The target was an integrase from Actinomycetes, possibly a single domain of it: MRRDIAAAGSAAVAKNGYVTAIDVLLGAGWVRPEKVEDWRRGRAPYLEQVIVASLPKIGAAMRVFRSWAESTGLRPSETVYVSWTRDRRQLRFSKPGDPNIERAYRTLIVE

The starting binder was a nanobody, numbered sequentially along its chain: EVQLVESGGGLVQAGGSLRLSCVASGISIRYHPAAWYRQPPGNERDWVATIEGSLTSYADSVKGRFTVSRDNAKNTLYLQMNSLEPEDTATYYCWDDKLRIWGQGTLVTVSS

Predicted complex (target, then binder):
């Protein structure tokens, strides 16, 4: 798990100059790009509904991602995810919408 | 100082094509999610297309006809518009999602 997350994180930073939790999930193969698009379009109520992994497995991966990010010296940056629609509604990541879980998802790692 | 400037709009007949450009100045946008919106006359500004990393997405009304892309060396976002229809008539705006800023807009008029 850690080696795969570190590889996905490093690749995204090299390519884009930053890495998101979604990049990690895509790199792990736990969500397809088409399903991320569905969620961005407001067609899924929360991101975890379209992720093909158990909640404990996702939670473990998020913790490993945060630990890896800290080891890199790269800076965390919080952003807002809004729908790709006219009304630009704030998107939700988890079923309960717990503020700490939501913030973890919105925190990207920037060069 | 930090600005987005759209260009490439104009008058075109139905079935025609246009390529819009959005040049960023004052800061690099190569890592920023970016989008095109359009405001038809007398209507609200609607989402058209987004590019975020390697992901692109399009409003249903333009899918298959419009293509969003970017050239990081030129700090420029593009919108290629093909098979234009009168309903595509609008002022097109560039949006940078990280900076939360708009460009000034470029007018596209599609005549029948």
């Amino acid at each position: 798990m850690r080696r795969d997350i570190a590889a996905a994180g490093s690749a995204a930073v090299a390519k884009n100059g930053y890495v998101t939790a979604i990049d990690v999930l895509l790199g792990a193969g736990w969500v397809r790009p088409e399903k991320v698009e569905d969620w961005r379009r407001g067609r899924a109520p929360y991101l975890e509904q379209v992720i093909v992994a158990s909640l404990p497995k996702i939670g473990a991966a998020m913790r490993v991602f945060r630990s890896w990010a800290e080891s890199t010296g790269l800076r965390p940056s919080e952003t807002v995810y809004v729908s790709w629609t006219r009304d630009r509604r704030q998107l939700r990541f988890s079923k309960p919408g717990d503020p700490n879980i939501e913030r973890a998802y919105r925190t990207l790692i920037v060069e | 100082e930090v600005q987005l400037v759209e260009s490439g709009g104009g008058l075109v007949q139905a079935g025609g094509s246009l390529r819009l450009s959005c040049v960023a100045s004052g800061i690099s946008i190569r890592y920023h999610p970016a989008a095109w919106y359009r405001q038809p006359p007398g209507n609200e500004r609607d989402w058209v297309a987004t590019i975020e990393g390697s992901l692109t997405s399009y409003a249903d009304s333009v899918k298959g006809r419009f293509t969003v892309s970017r050239d990081n060396a030129k700090n420029t976002l593009y919108l290629q518009m093909n098979s234009l229809e009168p309903e595509d008539t609008a002022t097109y705006y560039c949006w940078d999602d990280k900076l939360r800023i708009w460009g000034q807009g470029t007018l596209v008029t599609v005549s029948s």

All structures and outcomes here are model predictions, and none has been checked in the laboratory.

Step 1 made G53S+Y58R in the binder's CDR2. Gly53 had grazed target Asn16 and Tyr18, and the Tyr58 backbone had hydrogen-bonded to target Arg41. The pair outperformed the start in silico and became the running best. Ser53 packed against Asn16 and Tyr18 and hydrogen-bonded to Tyr18 and Asp23, while Arg58 only brushed Arg41. Binder Ser54 also gained a bond to Asp23. These polar contacts may explain the gain, though neither change was tested alone.

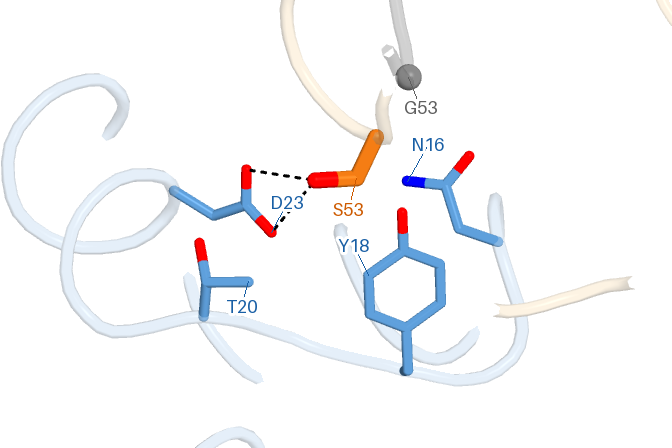
G53S beside target Asn16, Tyr18, Thr20 and Asp23, with the old side chain gray, the new one orange and target residues blue. These views use one predicted model apiece and draw its polar contacts as dashes; the discussion ignores those that don't recur across predictions.

Step 2, K98G, removed a CDR3 side chain that had hydrogen-bonded to target Ser77 and the Glu78 backbone. Predicted affinity decreased. Gly98 made a backbone bond to Thr79, which apparently could not replace the reach of lysine's amino group.

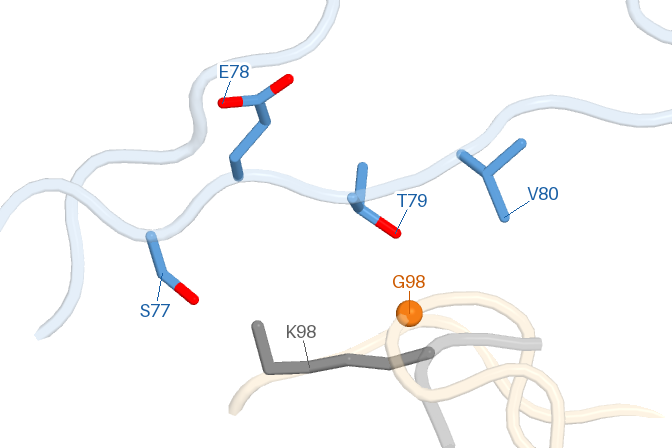
K98G with target Ser77, Glu78, Thr79 and Val80.

In step 3, S54R replaced the CDR2 serine bonded to target Asp23. The predicted effect was strongly negative, and the binder could not be placed reliably. Arginine complements aspartate in charge, but was perhaps too long here.

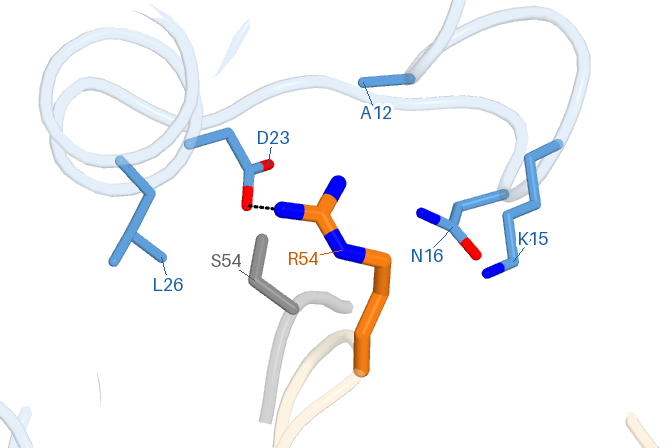
S54R near target Lys15, Asn16, Asp23 and Leu26.

Step 4 combined T50F+R100Y. Thr50 in CDR2 had rested against target Trp84, and Arg100 in CDR3 had skimmed Val80 and Val82. This variant underperformed badly in silico. Its placement was too uncertain to read contacts from, and either aromatic ring could have been responsible.

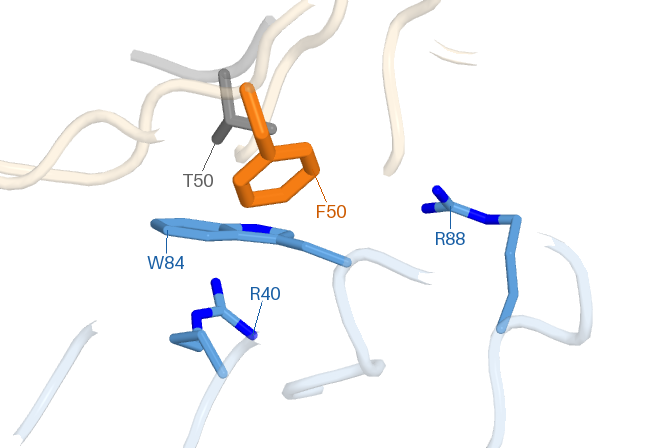
T50F with target Arg40, Trp84 and Arg88.

Step 5 changed that threonine beside target Trp84 on its own, with T50M. Predicted affinity decreased sharply. Met50 still touched Trp84, but binder Leu55 no longer did, suggesting that a longer side chain disturbed the packing around the ring.

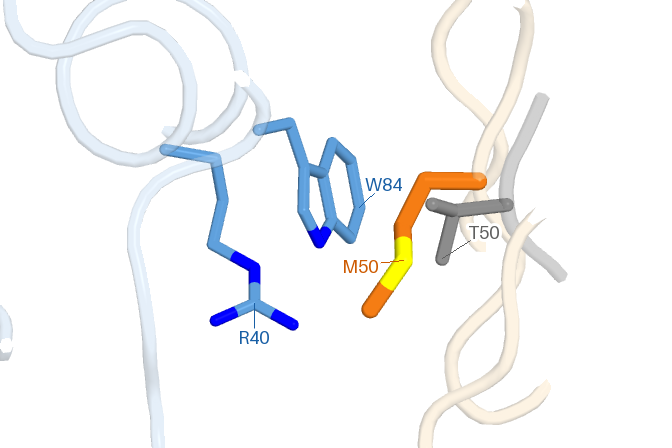
T50M beside target Arg40 and Trp84.

Step 6, S53Y+S54N, replaced both serines bonded to target Asp23, of which Ser53 also contacted Asn16 and Tyr18. The predicted effect was heavily negative. No dependable binding geometry emerged, possibly because the larger residues crowded this polar patch.

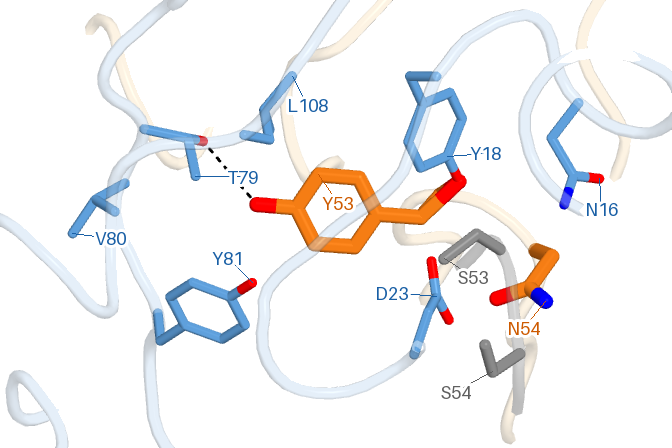
S53Y+S54N near target Asn16, Tyr18 and Asp23.

Step 7 introduced Y31G+S54D. Tyr31 in CDR1 had lain against target Tyr18 and Val110, and Ser54 had bonded to Asp23. Predicted affinity was essentially unchanged, and the running best stayed. Gly31 formed a backbone bond to Tyr18 and Asp54 a salt bridge with target Lys15, while binder Ser53 lost its hold on Tyr18. Gains and losses may have cancelled.

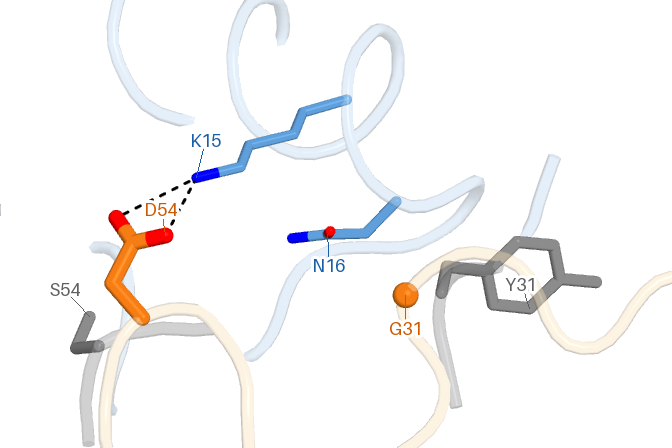
Y31G+S54D with target Lys15 and Asn16, the old binder overlaid on the new pose.

Step 8 was S53A+L55Y in CDR2. Ser53 had engaged target Asn16, Tyr18 and Asp23, and Leu55 had packed against Pro33, Val36 and Trp84. The variant underperformed in silico. Ala53 held Asn16 and Tyr18 but had no hydroxyl for Asp23, and Tyr55 retained only Trp84. Either loss could have mattered.

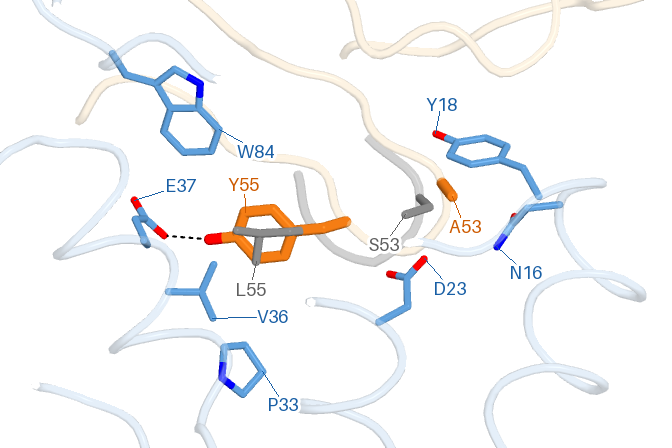
S53A+L55Y with target Asn16, Tyr18, Asp23, Pro33, Val36 and Trp84.

In step 9, S53H alone replaced the serine contacting target Asn16, Tyr18 and Asp23. The predicted effect was negative. His53 leaned on Tyr18, Thr20 and Thr79 without serine's hydrogen bonds, so ring packing seemed a poor substitute.

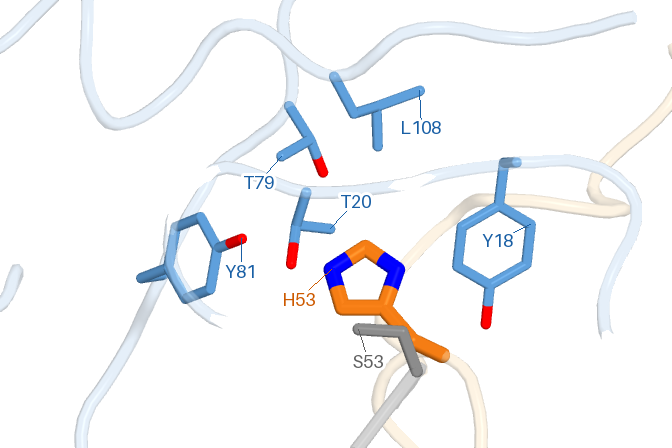
S53H with target Tyr18, Thr20 and Thr79, the old binder overlaid on the new pose.

Step 10, S54H, put histidine in place of the other serine bonded to target Asp23. Predicted affinity decreased. His54 packed against target Ile22 and Leu26 instead, probably an unfavorable trade for a polar side chain that had lost its partner.

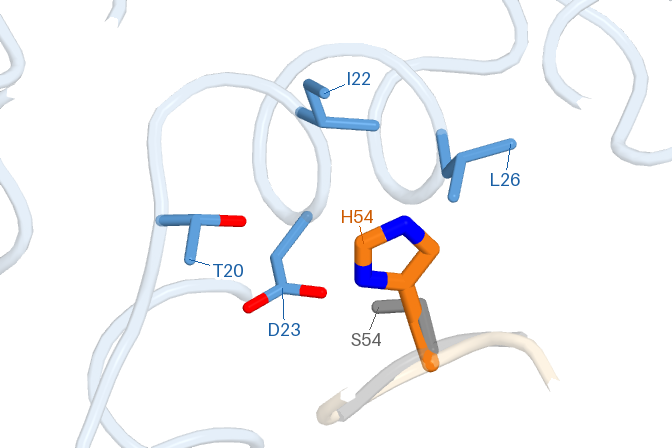
S54H with target Ile22, Asp23 and Leu26.

Step 11 tested D97V in CDR3, where Asp97 had only faintly contacted target Arg40, Val80 and Val82. The predicted effect was neutral, and the change was not kept. Val97 and binder Trp95 gained packing on Val82, but binder Leu55 left Trp84, which may have offset any benefit.

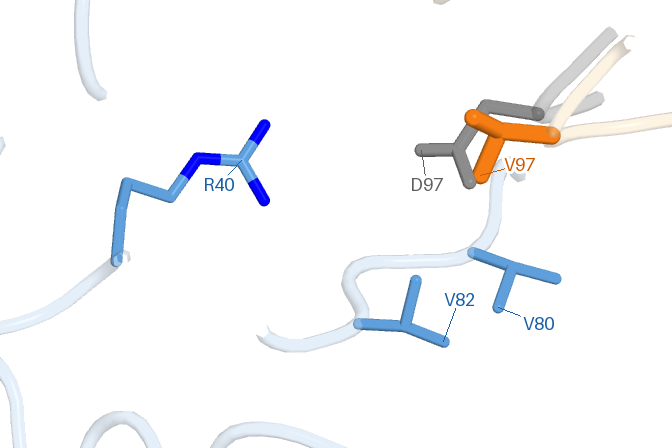
D97V with target Arg40, Val80 and Val82.

Step 12 paired S57E+K98R. Ser57 in CDR2 had hydrogen-bonded to target Glu37 and touched Trp84, while Lys98 had bonded to Ser77 and Glu78. The pair underperformed severely in silico and yielded no trustworthy complex. Repulsion between binder Glu57 and target Glu37 was plausible, but Arg98 could also have contributed.

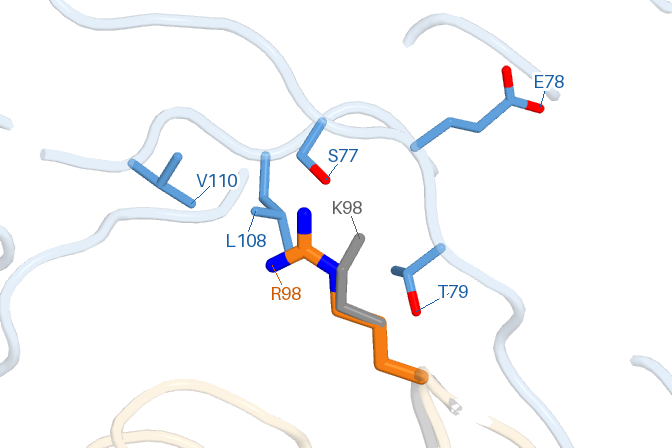
K98R with target Ser77, Glu78 and Thr79, the variant overlaid on the earlier design's pose.

Step 13 returned to the threonine against target Trp84 with T50P. Predicted affinity increased, making this the running best. Pro50 kept the Trp84 contact, the backbones of binder Thr56 and Ser57 gained bonds to target Glu37, and binder Pro33 met Tyr81, although Ser53 slipped off Tyr18. Compact, rigid proline may have set CDR2 in a shape suited to the Glu37 helix.

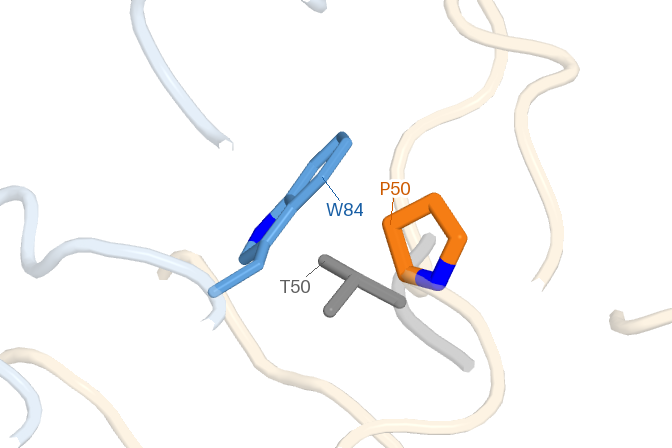
T50P against target Trp84.

Step 14 made R30H+W95F. Arg30 in CDR1 had bonded to the target's Asn16 backbone and paired with Glu111, and Trp95 in CDR3 had packed against Val82 and Arg88. The variant performed about equally in silico and was set aside. His30 merely grazed Asn16 and Tyr18, and Phe95 kept only Arg88. The lost contacts were perhaps dispensable.

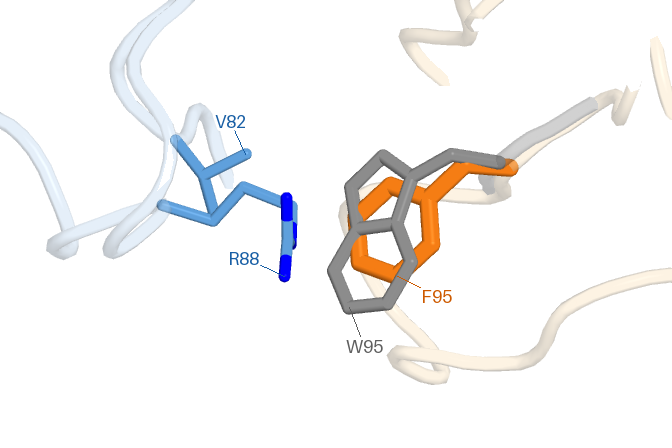
W95F with target Val82 and Arg88.

Step 15, P33H+P50L, replaced the CDR1 proline lying on target Thr79 and Tyr81 and the CDR2 proline on Trp84. Predicted affinity decreased steeply. His33 kept Tyr81 and Leu50 kept Trp84, but binder Leu55 lost Glu37 and Trp84, and Thr56 lost its Glu37 bond. This echoed the trouble with methionine at 50, though His33 may have shared the blame.

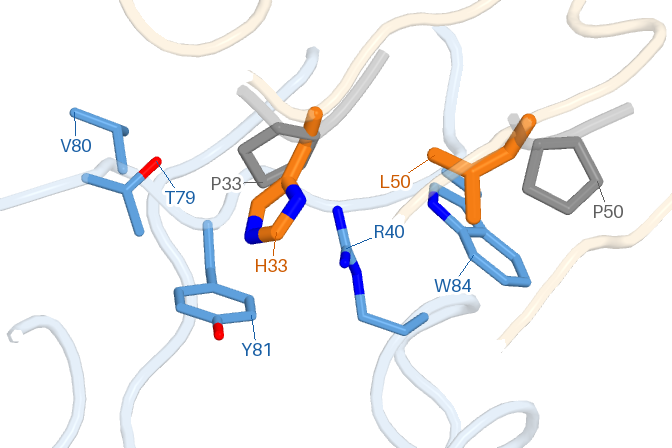
P33H+P50L with target Thr79, Tyr81 and Trp84.

Step 16 tried S53R+S57Y. Ser53 by then only brushed target Lys15 and Asn16, whereas Ser57 bonded to Glu37 and Arg41. The predicted effect was strongly negative. Arg53 bonded to Tyr18 and formed a salt bridge with Asp23, and Tyr57 packed against Glu37, Arg41 and Trp84. Yet binder Pro33 lost Tyr81, and Trp47 and Arg58 lost Arg41, suggesting that the added bulk displaced neighboring contacts.

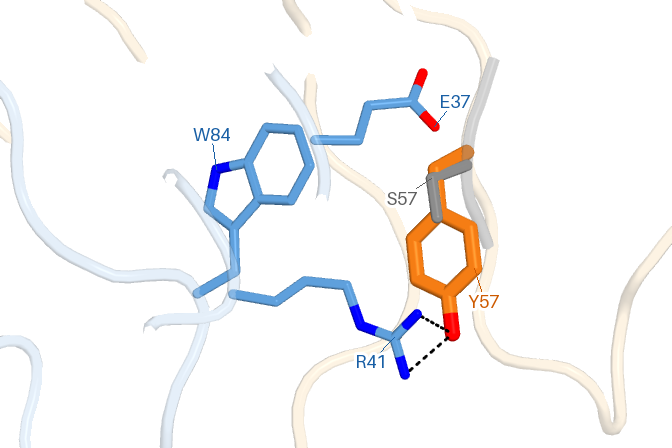
S57Y with target Glu37, Arg41 and Trp84.

Step 17, S53T+S57Q, revisited the same serines, one near target Lys15 and Asn16, the other bonded to Glu37 and Arg41. It underperformed the running best by a wide margin in silico. Thr53 bonded to Asn16 and Tyr18, but Gln57 found no stable partner, and binder Leu55 lost Glu37. A weakened grip on that helix was a likely cause, though not isolated.

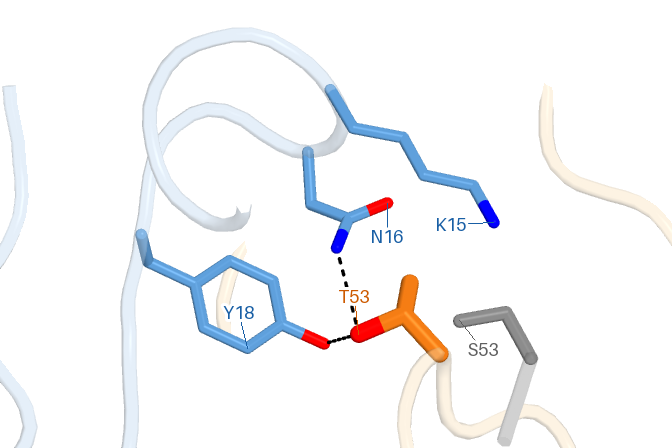
S53T with target Lys15, Asn16 and Tyr18.

Step 18 made Y31G+H32R in CDR1. Tyr31 had packed against target Tyr18, Leu108 and Val110, and His32 had grazed Thr79. Predicted affinity increased, and both changes were kept. Neither new residue made more than light contact, but binder Arg30 settled against Gly17 and Val110, and Ser53 bonded to Tyr18. Removing the ring may have made room, although Y31G had brought no net gain alongside S54D, so the credit belonged to the pair.

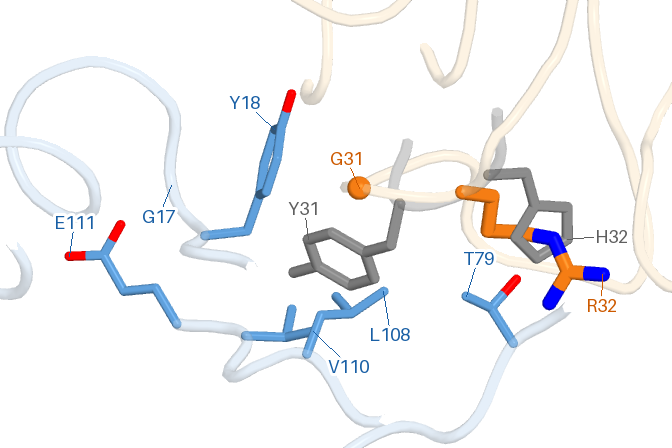
Y31G+H32R with target Gly17, Tyr18, Thr79, Leu108 and Val110.

The overall best carried Y31G+H32R+T50P+G53S+Y58R and far outperformed the start in silico, with a confidently modelled interface: EVQLVESGGGLVQAGGSLRLSCVASGISIRGRPAAWYRQPPGNERDWVAPIESSLTSRADSVKGRFTVSRDNAKNTLYLQMNSLEPEDTATYYCWDDKLRIWGQGTLVTVSS

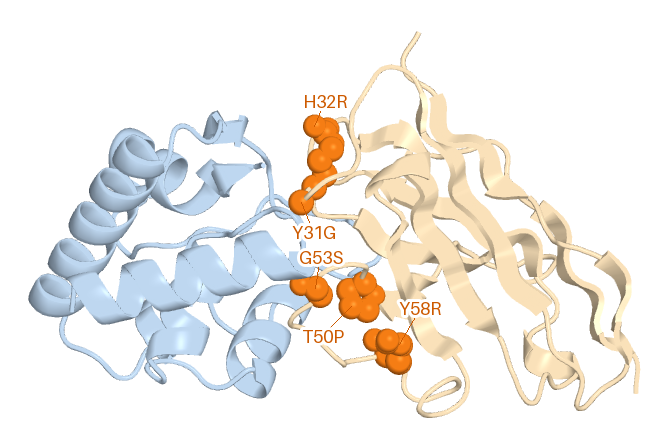
The whole final complex, target pale blue and binder pale orange, with side chains that differ from the start as orange spheres.

For this target, the predictions favored a compact CDR2. Proline at binder position 50 suited target Trp84, alongside Trp47 and Leu55. Serines at 53 and 54 offered small hydrogen-bonding groups to target Asn16, Tyr18 and Asp23, and Ser57 did likewise for Glu37 and Arg41. In CDR1, glycine at 31 was favored together with arginine at 32, and in CDR3 lysine was preferred to glycine at 98, beside the Glu78 strand. Binder Glu52 and Asp97 paired with target Arg40, and framework Glu44 and Asp46 with Arg86, while Tyr37, Trp95 and Trp102 lay against Arg88. Of these, only 95 and 97 were varied, and both tolerated a change.

The predictions argued against long or bulky residues at 50, 53 and 54, although aspartate at 54 was tolerated in one pairing. Every replacement of Ser57 also fared poorly, always alongside another change. New contacts at a changed position were no guarantee of higher predicted affinity, especially when neighboring residues lost theirs.